The binder covered a stretch of strands on its target, together with neighbouring loops and a short helix, a surface mixing small hydrophobic side chains with polar ones. The target was an exonuclease domain-containing protein, or possibly one domain of it, from a fungus classed as Agaricomycetes incertae sedis. The binder was a nanobody of 122 residues. Every structure and binding effect described here was predicted by computation, not measured.

Target sequence: MSKLTSPTPALIIGLACTVVGVGPGGSTHMLASVAVVDYRGQTLLDTYVQPTMQVSDYRTATTGIVEGHLAPGSAMRFQDVQARVADLMKGKVVVGHSLWLDLSGTRVADAGAPEL

Starting nanobody: QVQLQESGGGLVQAGGSLRLSCAASGTDVRITGMGWYRQAPGKERELVASILSSGRAFYADSVKGRFTISRDNAKNTVYLQMNSLKPEDTAVYYCAVRAIDIEEFFKMRVYWGQGTQVTVSS

In silico complex, binder last:
Amino acid sequence: MSKLTSPTPALIIGLACTVVGVGPGGSTHMLASVAVVDYRGQTLLDTYVQPTMQVSDYRTATTGIVEGHLAPGSAMRFQDVQARVADLMKGKVVVGHSLWLDLSGTRVADAGAPEL
Amino acid sequence: QVQLQESGGGLVQAGGSLRLSCAASGTDVRITGMGWYRQAPGKERELVASILSSGRAFYADSVKGRFTISRDNAKNTVYLQMNSLKPEDTAVYYCAVRAIDIEEFFKMRVYWGQGTQVTVSS
Repeated sequence: MSKLTSPTPALIIGLACTVVGVGPGGSTHMLASVAVVDYRGQTLLDTYVQPTMQVSDYRTATTGIVEGHLAPGSAMRFQDVQARVADLMKGKVVVGHSLWLDLSGTRVADAGAPEL
Repeated sequence: QVQLQESGGGLVQAGGSLRLSCAASGTDVRITGMGWYRQAPGKERELVASILSSGRAFYADSVKGRFTISRDNAKNTVYLQMNSLKPEDTAVYYCAVRAIDIEEFFKMRVYWGQGTQVTVSS
């Protein structure tokens, strides 16, 4: 019974997200970038995410994000990001779970927006 | 914390070249995106170029074909090669890095350099 152990470091990945503002006044959060790093700090994914709603505030001073970063030629579609992140998380212990609140706050339900 | 050390600015004649560099260092961070922004007097700060850790680069339309961004991931250093400079390129150029702050539970942050003046004379 005492053989249960903590996950090995090789099973740990970090998930980091950035949000931009949508809606009136730019107060609603929408996912705009995702980075995934492994336990050694190696970047496994680093991408901008195409908007699913019109951006009203890129929050550039704190995000560094401008319109061109989120364009189709630069950014991945949200559904592709969701699939890629799900694949990277498979069998892993994910740190950065407070990012769940950011992702939930940026997705508008029922408009076809993917959820993570 | 991320510390940024910028270099390479100065005065140059129109048609000339400059190379900017910016070295990023810090503990408990992972550098992801790096880039250059500029601000001329009376204007908003604008993106010049940015580059992801993968090497994927993005440029403002006004600099495409003249400026090249590159990075050395081992040194966490970003470079901006600026060729065929024009008087309208005159601005303070700011290095910026996007980094994951591990101590803040993987919060993504942007860190800004102090800026370096680039002046292109006619």

Residues are numbered sequentially along each chain, not by an antibody scheme, and CDR1, CDR2 and CDR3 are the nanobody's binding loops. Each variant carried replacements in the nanobody and was compared with the parent, meaning the best design up to that point.

## Variant 1: T32L

In CDR1, T32 only grazed target A35 and D46. With T32L, the complex was predicted to be about as tight as the parent's. Leucine brushed the same residues and target T43. Binder R98 exchanged its hydrogen bonds for a salt bridge with target D46, and binder M108 reached target C17, so gains and losses may have cancelled. The parent stayed.

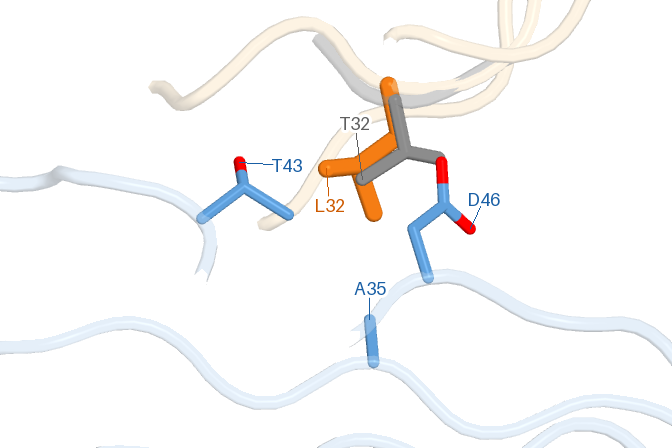
T32L beside target A35, T43 and D46, with the old side chain gray, the new one orange and the target's residues blue. Each close-up shows one of several predicted models, with close polar atoms joined by dashes; the text counts only contacts that most of the models share.

## Variant 2: R98L

R98, in CDR3, hydrogen-bonded to target T18, S33 and the backbone of T63. The R98L binder was a far weaker predicted hit than the parent and was dropped. Leucine hardly reached those residues and had no polar group to offer them. Extra packing by binder M108 apparently could not replace a long hydrogen-bond donor at this polar site.

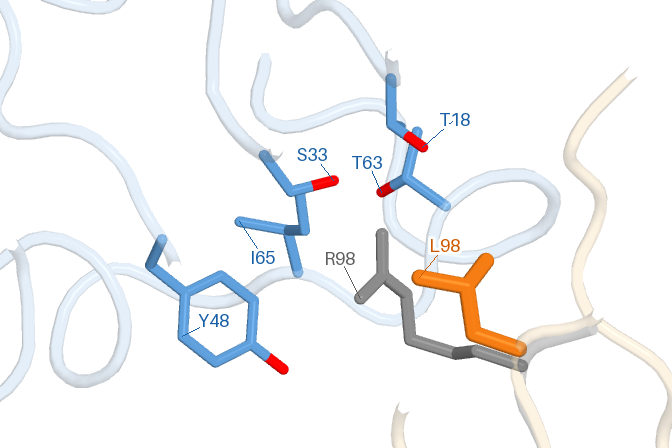
R98L with target T18, S33, Y48, T63 and I65.

## Variant 3: S53D and F105Y

S53 in CDR2 hydrogen-bonded to target D46, while F105 in CDR3 skimmed target G96. In predicted binding, S53D with F105Y was probably indistinguishable from the parent, which was retained. The aspartate bonded to target T43 but put a negative charge near target D46. That repulsion may have offset the tyrosine's packing on target V95 and a new salt bridge from binder R98 to target D46.

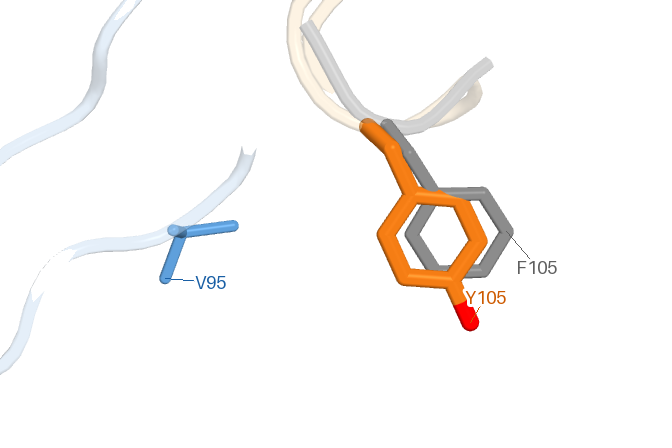
F105Y with target V95.

## Variant 4: V110F

V110 in CDR3 rested against the target loop at T62 and T63. After V110F, the binder was expected to gain affinity, and it became the new parent. Phenylalanine kept both contacts and extended to target G64. A flat ring can lie close to glycine's exposed backbone, which may have helped in this particular design.

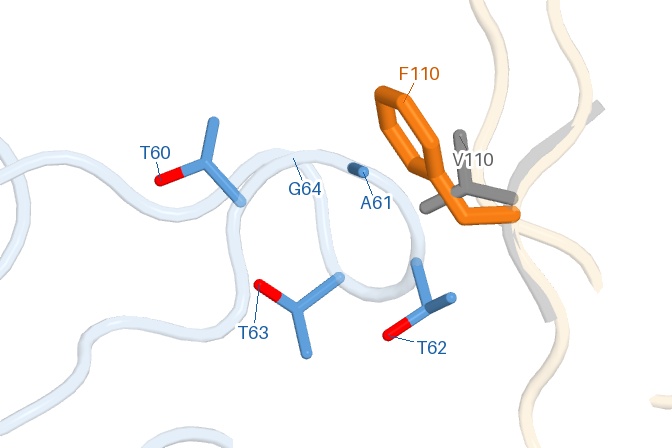
V110F against the target loop from T60 to G64.

## Variant 5: F105Y and F110K

In this parent, F105 shared a backbone hydrogen bond with target H97, and F110 covered target T62 to G64. Combining F105Y and F110K gave a complex modelled as far looser, so the parent stood. Tyrosine packed on target V95, lysine lost target T62, and binder R98 lost its bond to target T63. Since F105Y had been tolerated in an earlier pair, suspicion fell on the charged lysine, though it was not tested alone.

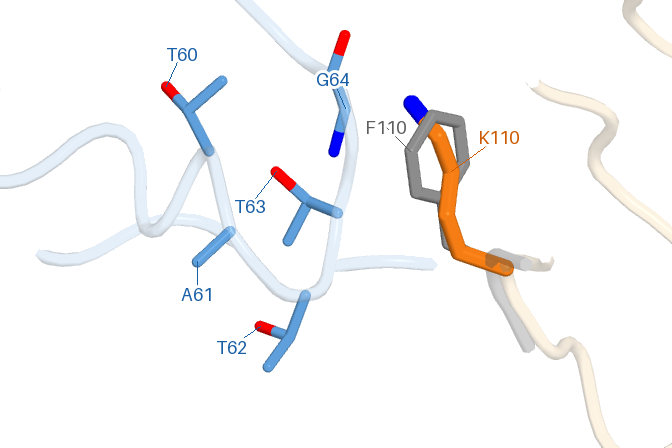
F110K against target T60 to G64.

## Variant 6: T32R

T32 still lay at the fringe of target A35 and D46. T32R made a much weaker hit than the parent in the prediction and was discarded. Arginine hydrogen-bonded to target T43, but binder L52 came away from target D46 and Y48, and binder S53 lost its backbone bond to target D46. The long, charged side chain seemed to unsettle neighbouring CDR2.

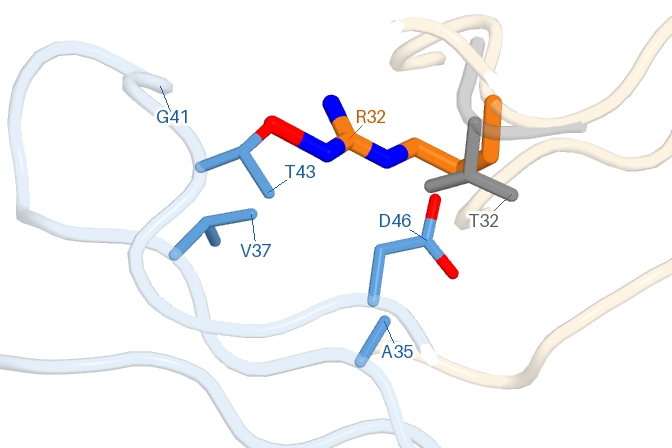
T32R among target A35, V37, G41, T43 and D46.

## Variant 7: G33S and F110Y

G33 in CDR1 just reached target D46, and F110 lay on target T62 to G64. The model marked G33S with F110Y as probably looser than the parent, and neither was kept. Serine grazed target Y48, while tyrosine reproduced the phenylalanine's contacts. Binder R98 traded two hydrogen bonds for the salt bridge with target D46, but that had also happened without penalty, leaving the loss unexplained.

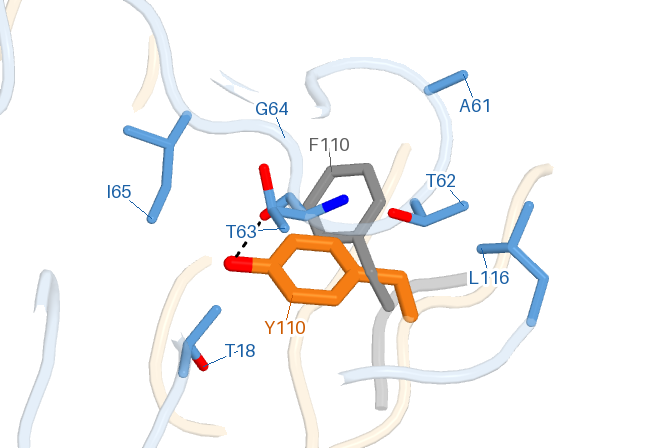
F110Y with target T18, A61 to I65 and L116.

## Variant 8: R30I and T32L

R30 in CDR1 packed on target G41 and bonded to its backbone, while T32 made glancing contact with target A35 and D46. R30I and T32L together brought a predicted gain in affinity, and both entered the parent. Isoleucine packed on target V37, and leucine on target A35 and D46. Binder R98 switched to its salt bridge with target D46, and binder M108 met target C17. Greasy side chains plausibly suited this largely nonpolar patch. T32L alone had been neutral in an earlier parent, hinting that it needed company.

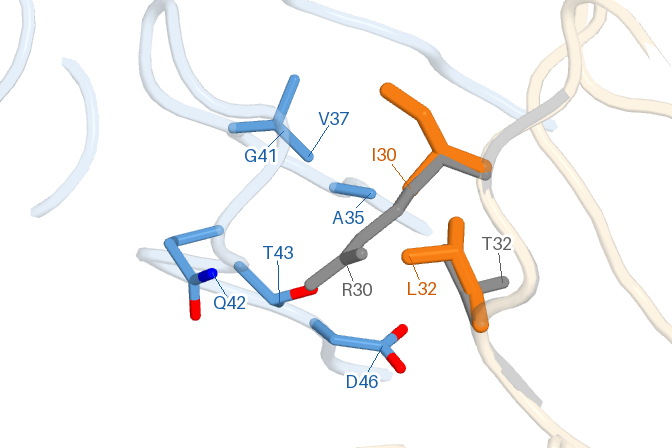
R30I and T32L with target A35, V37, G41, Q42, T43 and D46.

## Variant 9: F110V

F110 spanned target T62, T63 and G64. The complex with F110V was computed to hold about as tightly as the parent, which kept its phenylalanine. Valine gave up target G64, and binder S53 lost a bond to target D46. The ring's earlier advantage apparently depended on the rest of the design.

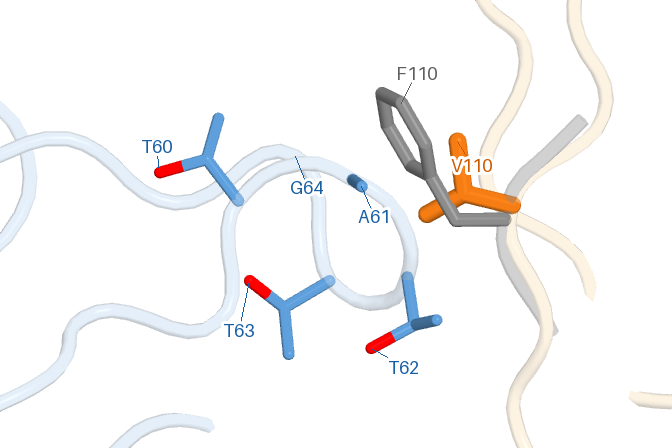
F110V against target T60 to G64.

## Variant 10: F58I and F110P

F58 in CDR2 packed on G68 and H69 of the target helix, and F110 on the target loop. The binder with F58I and F110P was predicted to be a weaker hit and was set aside. Isoleucine touched target Y48, H69 and S74, and proline kept the loop contacts. However, framework Y37 lost its packing on target G64, and framework W112 its bond to target A61. Proline may have distorted the nearby backbone, although either replacement could have contributed.

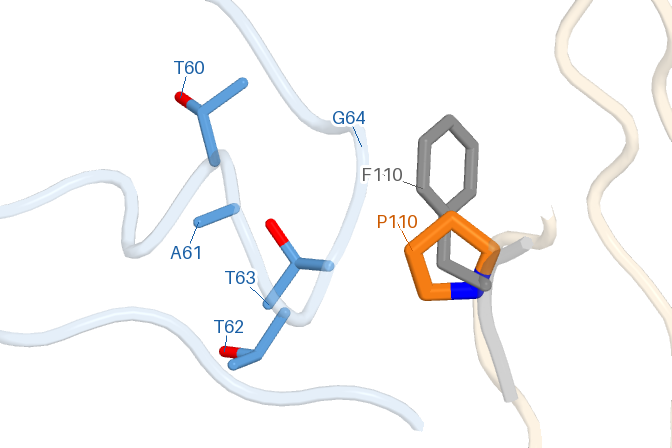
F110P against target T60 to G64.

## Variant 11: F105Y

F105 now only skirted target G96 and H97. Modelling suggested that F105Y could probably not be told apart from the parent, and it was not adopted. Tyrosine remained at the edge, brushing target G96, where its hydroxyl presumably had little to do. Binder F58 shifted from target G68 toward Y48 and S74.

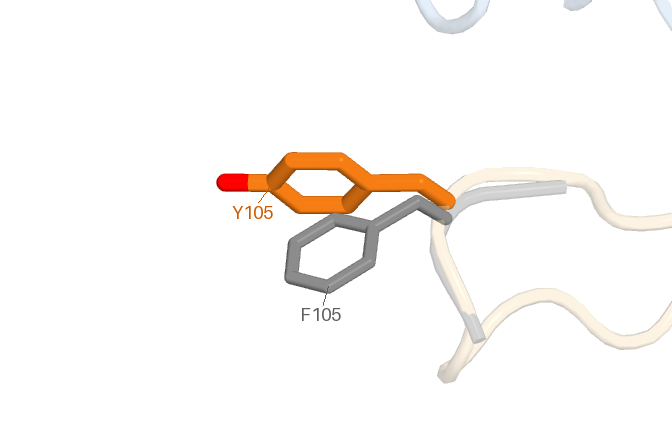
F105Y, with no target residue near enough to be drawn.

## Variant 12: L32F and F58R

L32 packed on target A35 and D46, and F58 on target G68 and H69. After L32F and F58R, expected affinity fell far below the parent's, and both were discarded. Yet phenylalanine added target V37 and T43, while arginine added target S74 and a bond to the backbone of target G68. These contacts did not account for the fall. Crowding at binder position 32 or partial burial of a charge at 58 might have.

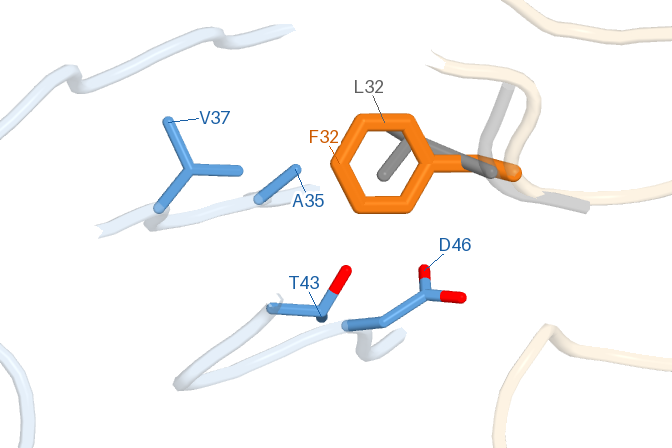
L32F with target A35, V37, T43 and D46.

## Variant 13: S53Y and I100M

S53 bonded to target D46 through side chain and backbone, and I100 in CDR3 packed on target A16 and V37. With S53Y and I100M, the modelled complex was roughly as tight as the parent's, so nothing changed. Tyrosine kept the backbone bond and leaned on target T43, while methionine added target L15 and A35. Loss of the serine's side-chain bond and the binder's R98 salt bridge may have balanced the wider packing.

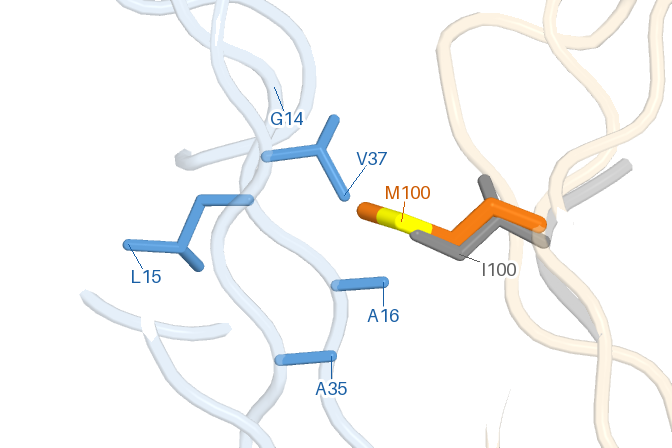
I100M with target G14, L15, A16, A35 and V37.

## Variant 14: L52Y and S53H

In CDR2, L52 packed on target Y48, and S53 bonded to target D46. The L52Y and S53H binder was a comparable predicted hit, leaving the parent in place. Tyrosine covered target D46 and Y48, but histidine merely grazed target T43, and binder L32 left target A35. Added packing perhaps compensated for the missing hydrogen bonds.

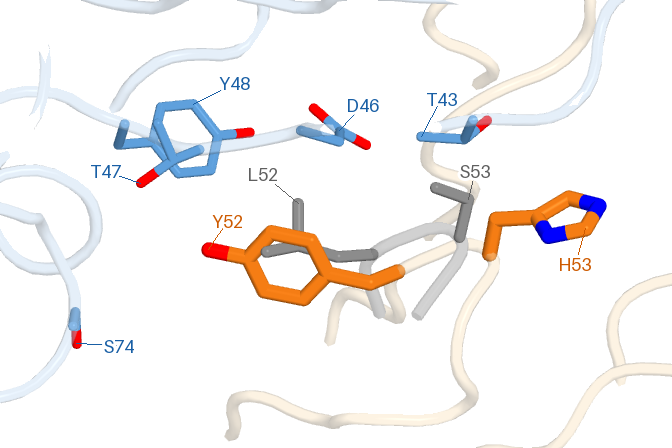
L52Y and S53H with target T43, D46, T47, Y48 and S74.

## Variant 15: R56S and F110V

R56 in CDR2 bonded to the backbone of target G73 and packed on target S74, while F110 covered the target loop. R56S with F110V was probably level with the parent in predicted binding and was not carried forward. Serine found no lasting contact, and valine again missed target G64. The arginine's bond, possibly in competition with water, seemed dispensable.

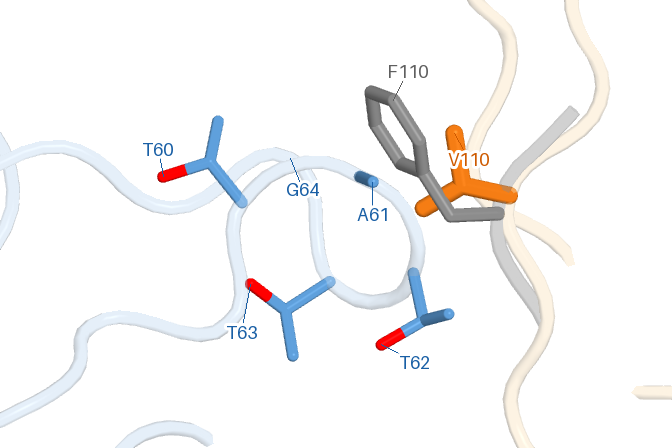
F110V beside target T60 to G64.

## Variant 16: L52M and F58L

L52 lay against target Y48, and F58 against target G68 and H69. L52M and F58L raised the computed affinity, and this variant became the parent. Methionine packed on target D46 instead, and leucine kept both helix contacts. Binder L32, S53 and M108 each lost a contact, so the gain had no obvious source. The two side chains may simply have fitted more comfortably, but their effects were not separated.

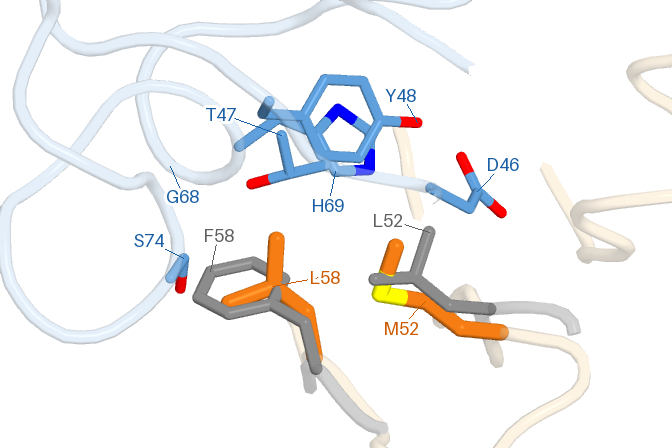
F58L and L52M with target D46, T47, Y48, G68, H69 and S74.

## Variant 17: F106G

F106 in CDR3 packed on target G14, V37 and V95. The F106G complex was predicted to be about as tight as the parent, which remained. Glycine formed backbone hydrogen bonds with target L15 and C17, and binder F105 took over all three vacated contacts. The loop apparently rearranged so that another ring covered the same hydrophobic patch.

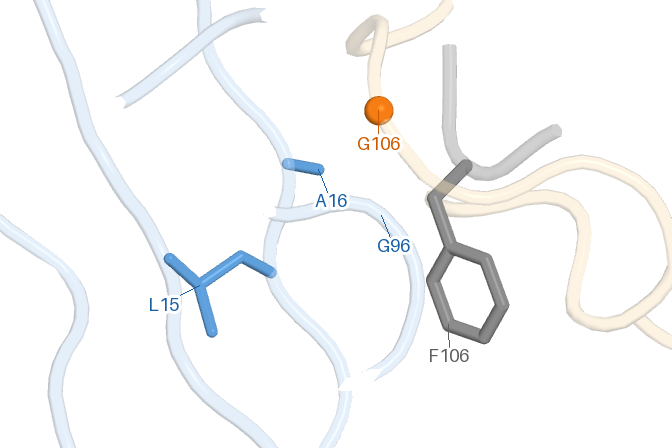
F106G near target L15, A16 and G96, with the old binder laid onto the new pose.

## Variant 18: F110V

In the new parent, F110 still covered target T62 to G64. The F110V binder was modelled as a comparable hit and was not retained. Valine held target T62 and T63, while binder I100 slipped off target V37. A small hydrophobic side chain again seemed sufficient on this loop.

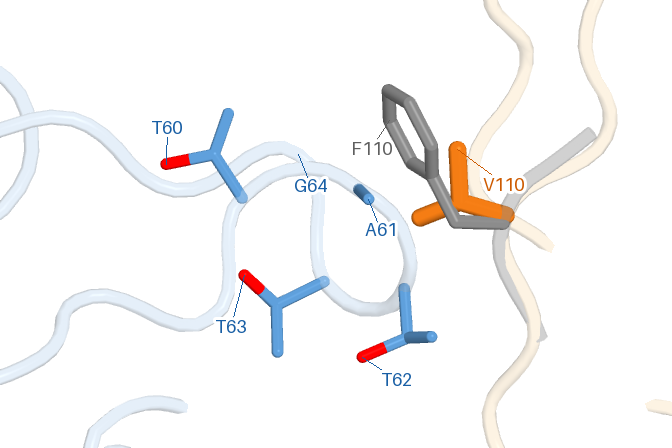
F110V alongside target T60 to G64.

## Variant 19: L32G and F110Y

L32 packed on target D46, and F110 on target T62 to G64. The prediction put L32G with F110Y as probably looser than the parent, and both were dropped. Glycine scarcely met target D46, tyrosine kept the loop contacts, and binder I100 lost target V37. New bonds from binder R98 and F105 did not make up the difference. Lost leucine packing or an ill-suited hydroxyl could have been responsible, as both variants containing F110Y had fared worse.

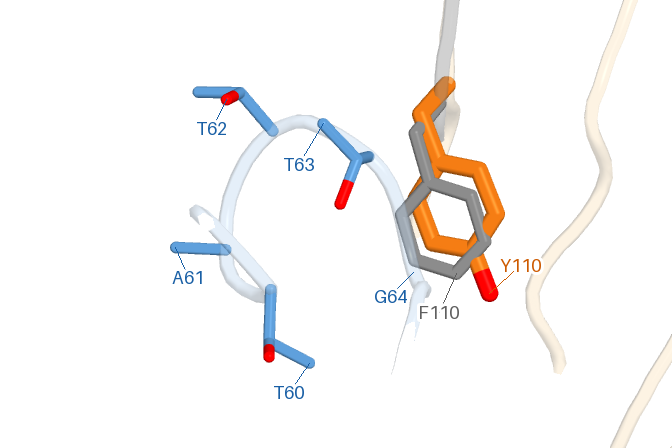
F110Y against target T60 to G64.

## The final design

The best design was variant 16, carrying R30I, T32L, L52M, F58L and V110F. It was predicted to bind far better than the starting nanobody, and its interface was modelled with confidence.

Final nanobody: QVQLQESGGGLVQAGGSLRLSCAASGTDVIILGMGWYRQAPGKERELVASIMSSGRALYADSVKGRFTISRDNAKNTVYLQMNSLKPEDTAVYYCAVRAIDIEEFFKMRFYWGQGTQVTVSS

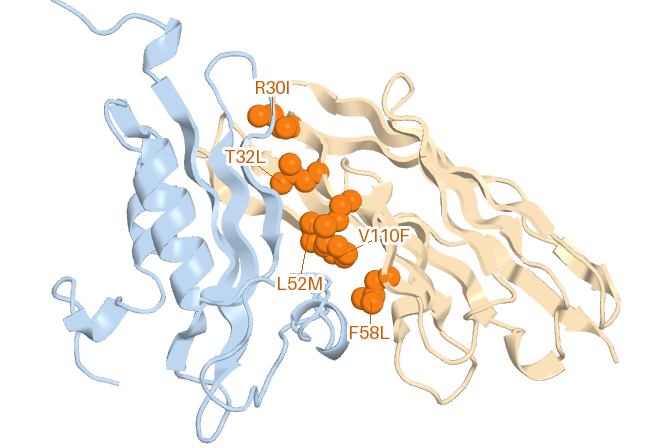
The whole final complex, with the target pale blue, the binder pale orange and the side chains that differ from the start as orange spheres.

## What the target wants

The predictions favored a long polar donor at binder position 98, where arginine reached either target T18, S33 and T63 or the acidic D46. Around it they favored hydrophobic cover: aliphatic binder residues at 30 and 32 near target V37 and D46, binder I100 and M108 on target A16, and a ring from binder position 106 or 105 on target G14, V37 and V95. Binder M52 and L58 were favored as a pair, against target D46 and the helix. At binder position 110, phenylalanine suited target T62 to G64, with valine comparable in later designs.

Binder Y37, L47, S50 and W112 also held the target's loop and helix, but were never varied. Binder positions 53, 56 and 105 appeared tolerant.

The predictions argued most directly against leucine at binder position 98 and arginine at 32. Lysine, proline or tyrosine at 110, phenylalanine or glycine at 32, serine at 33, and arginine or isoleucine at 58 appeared only in losing pairs, so they warrant caution without individual blame. More contacts alone did not reliably mean tighter predicted binding.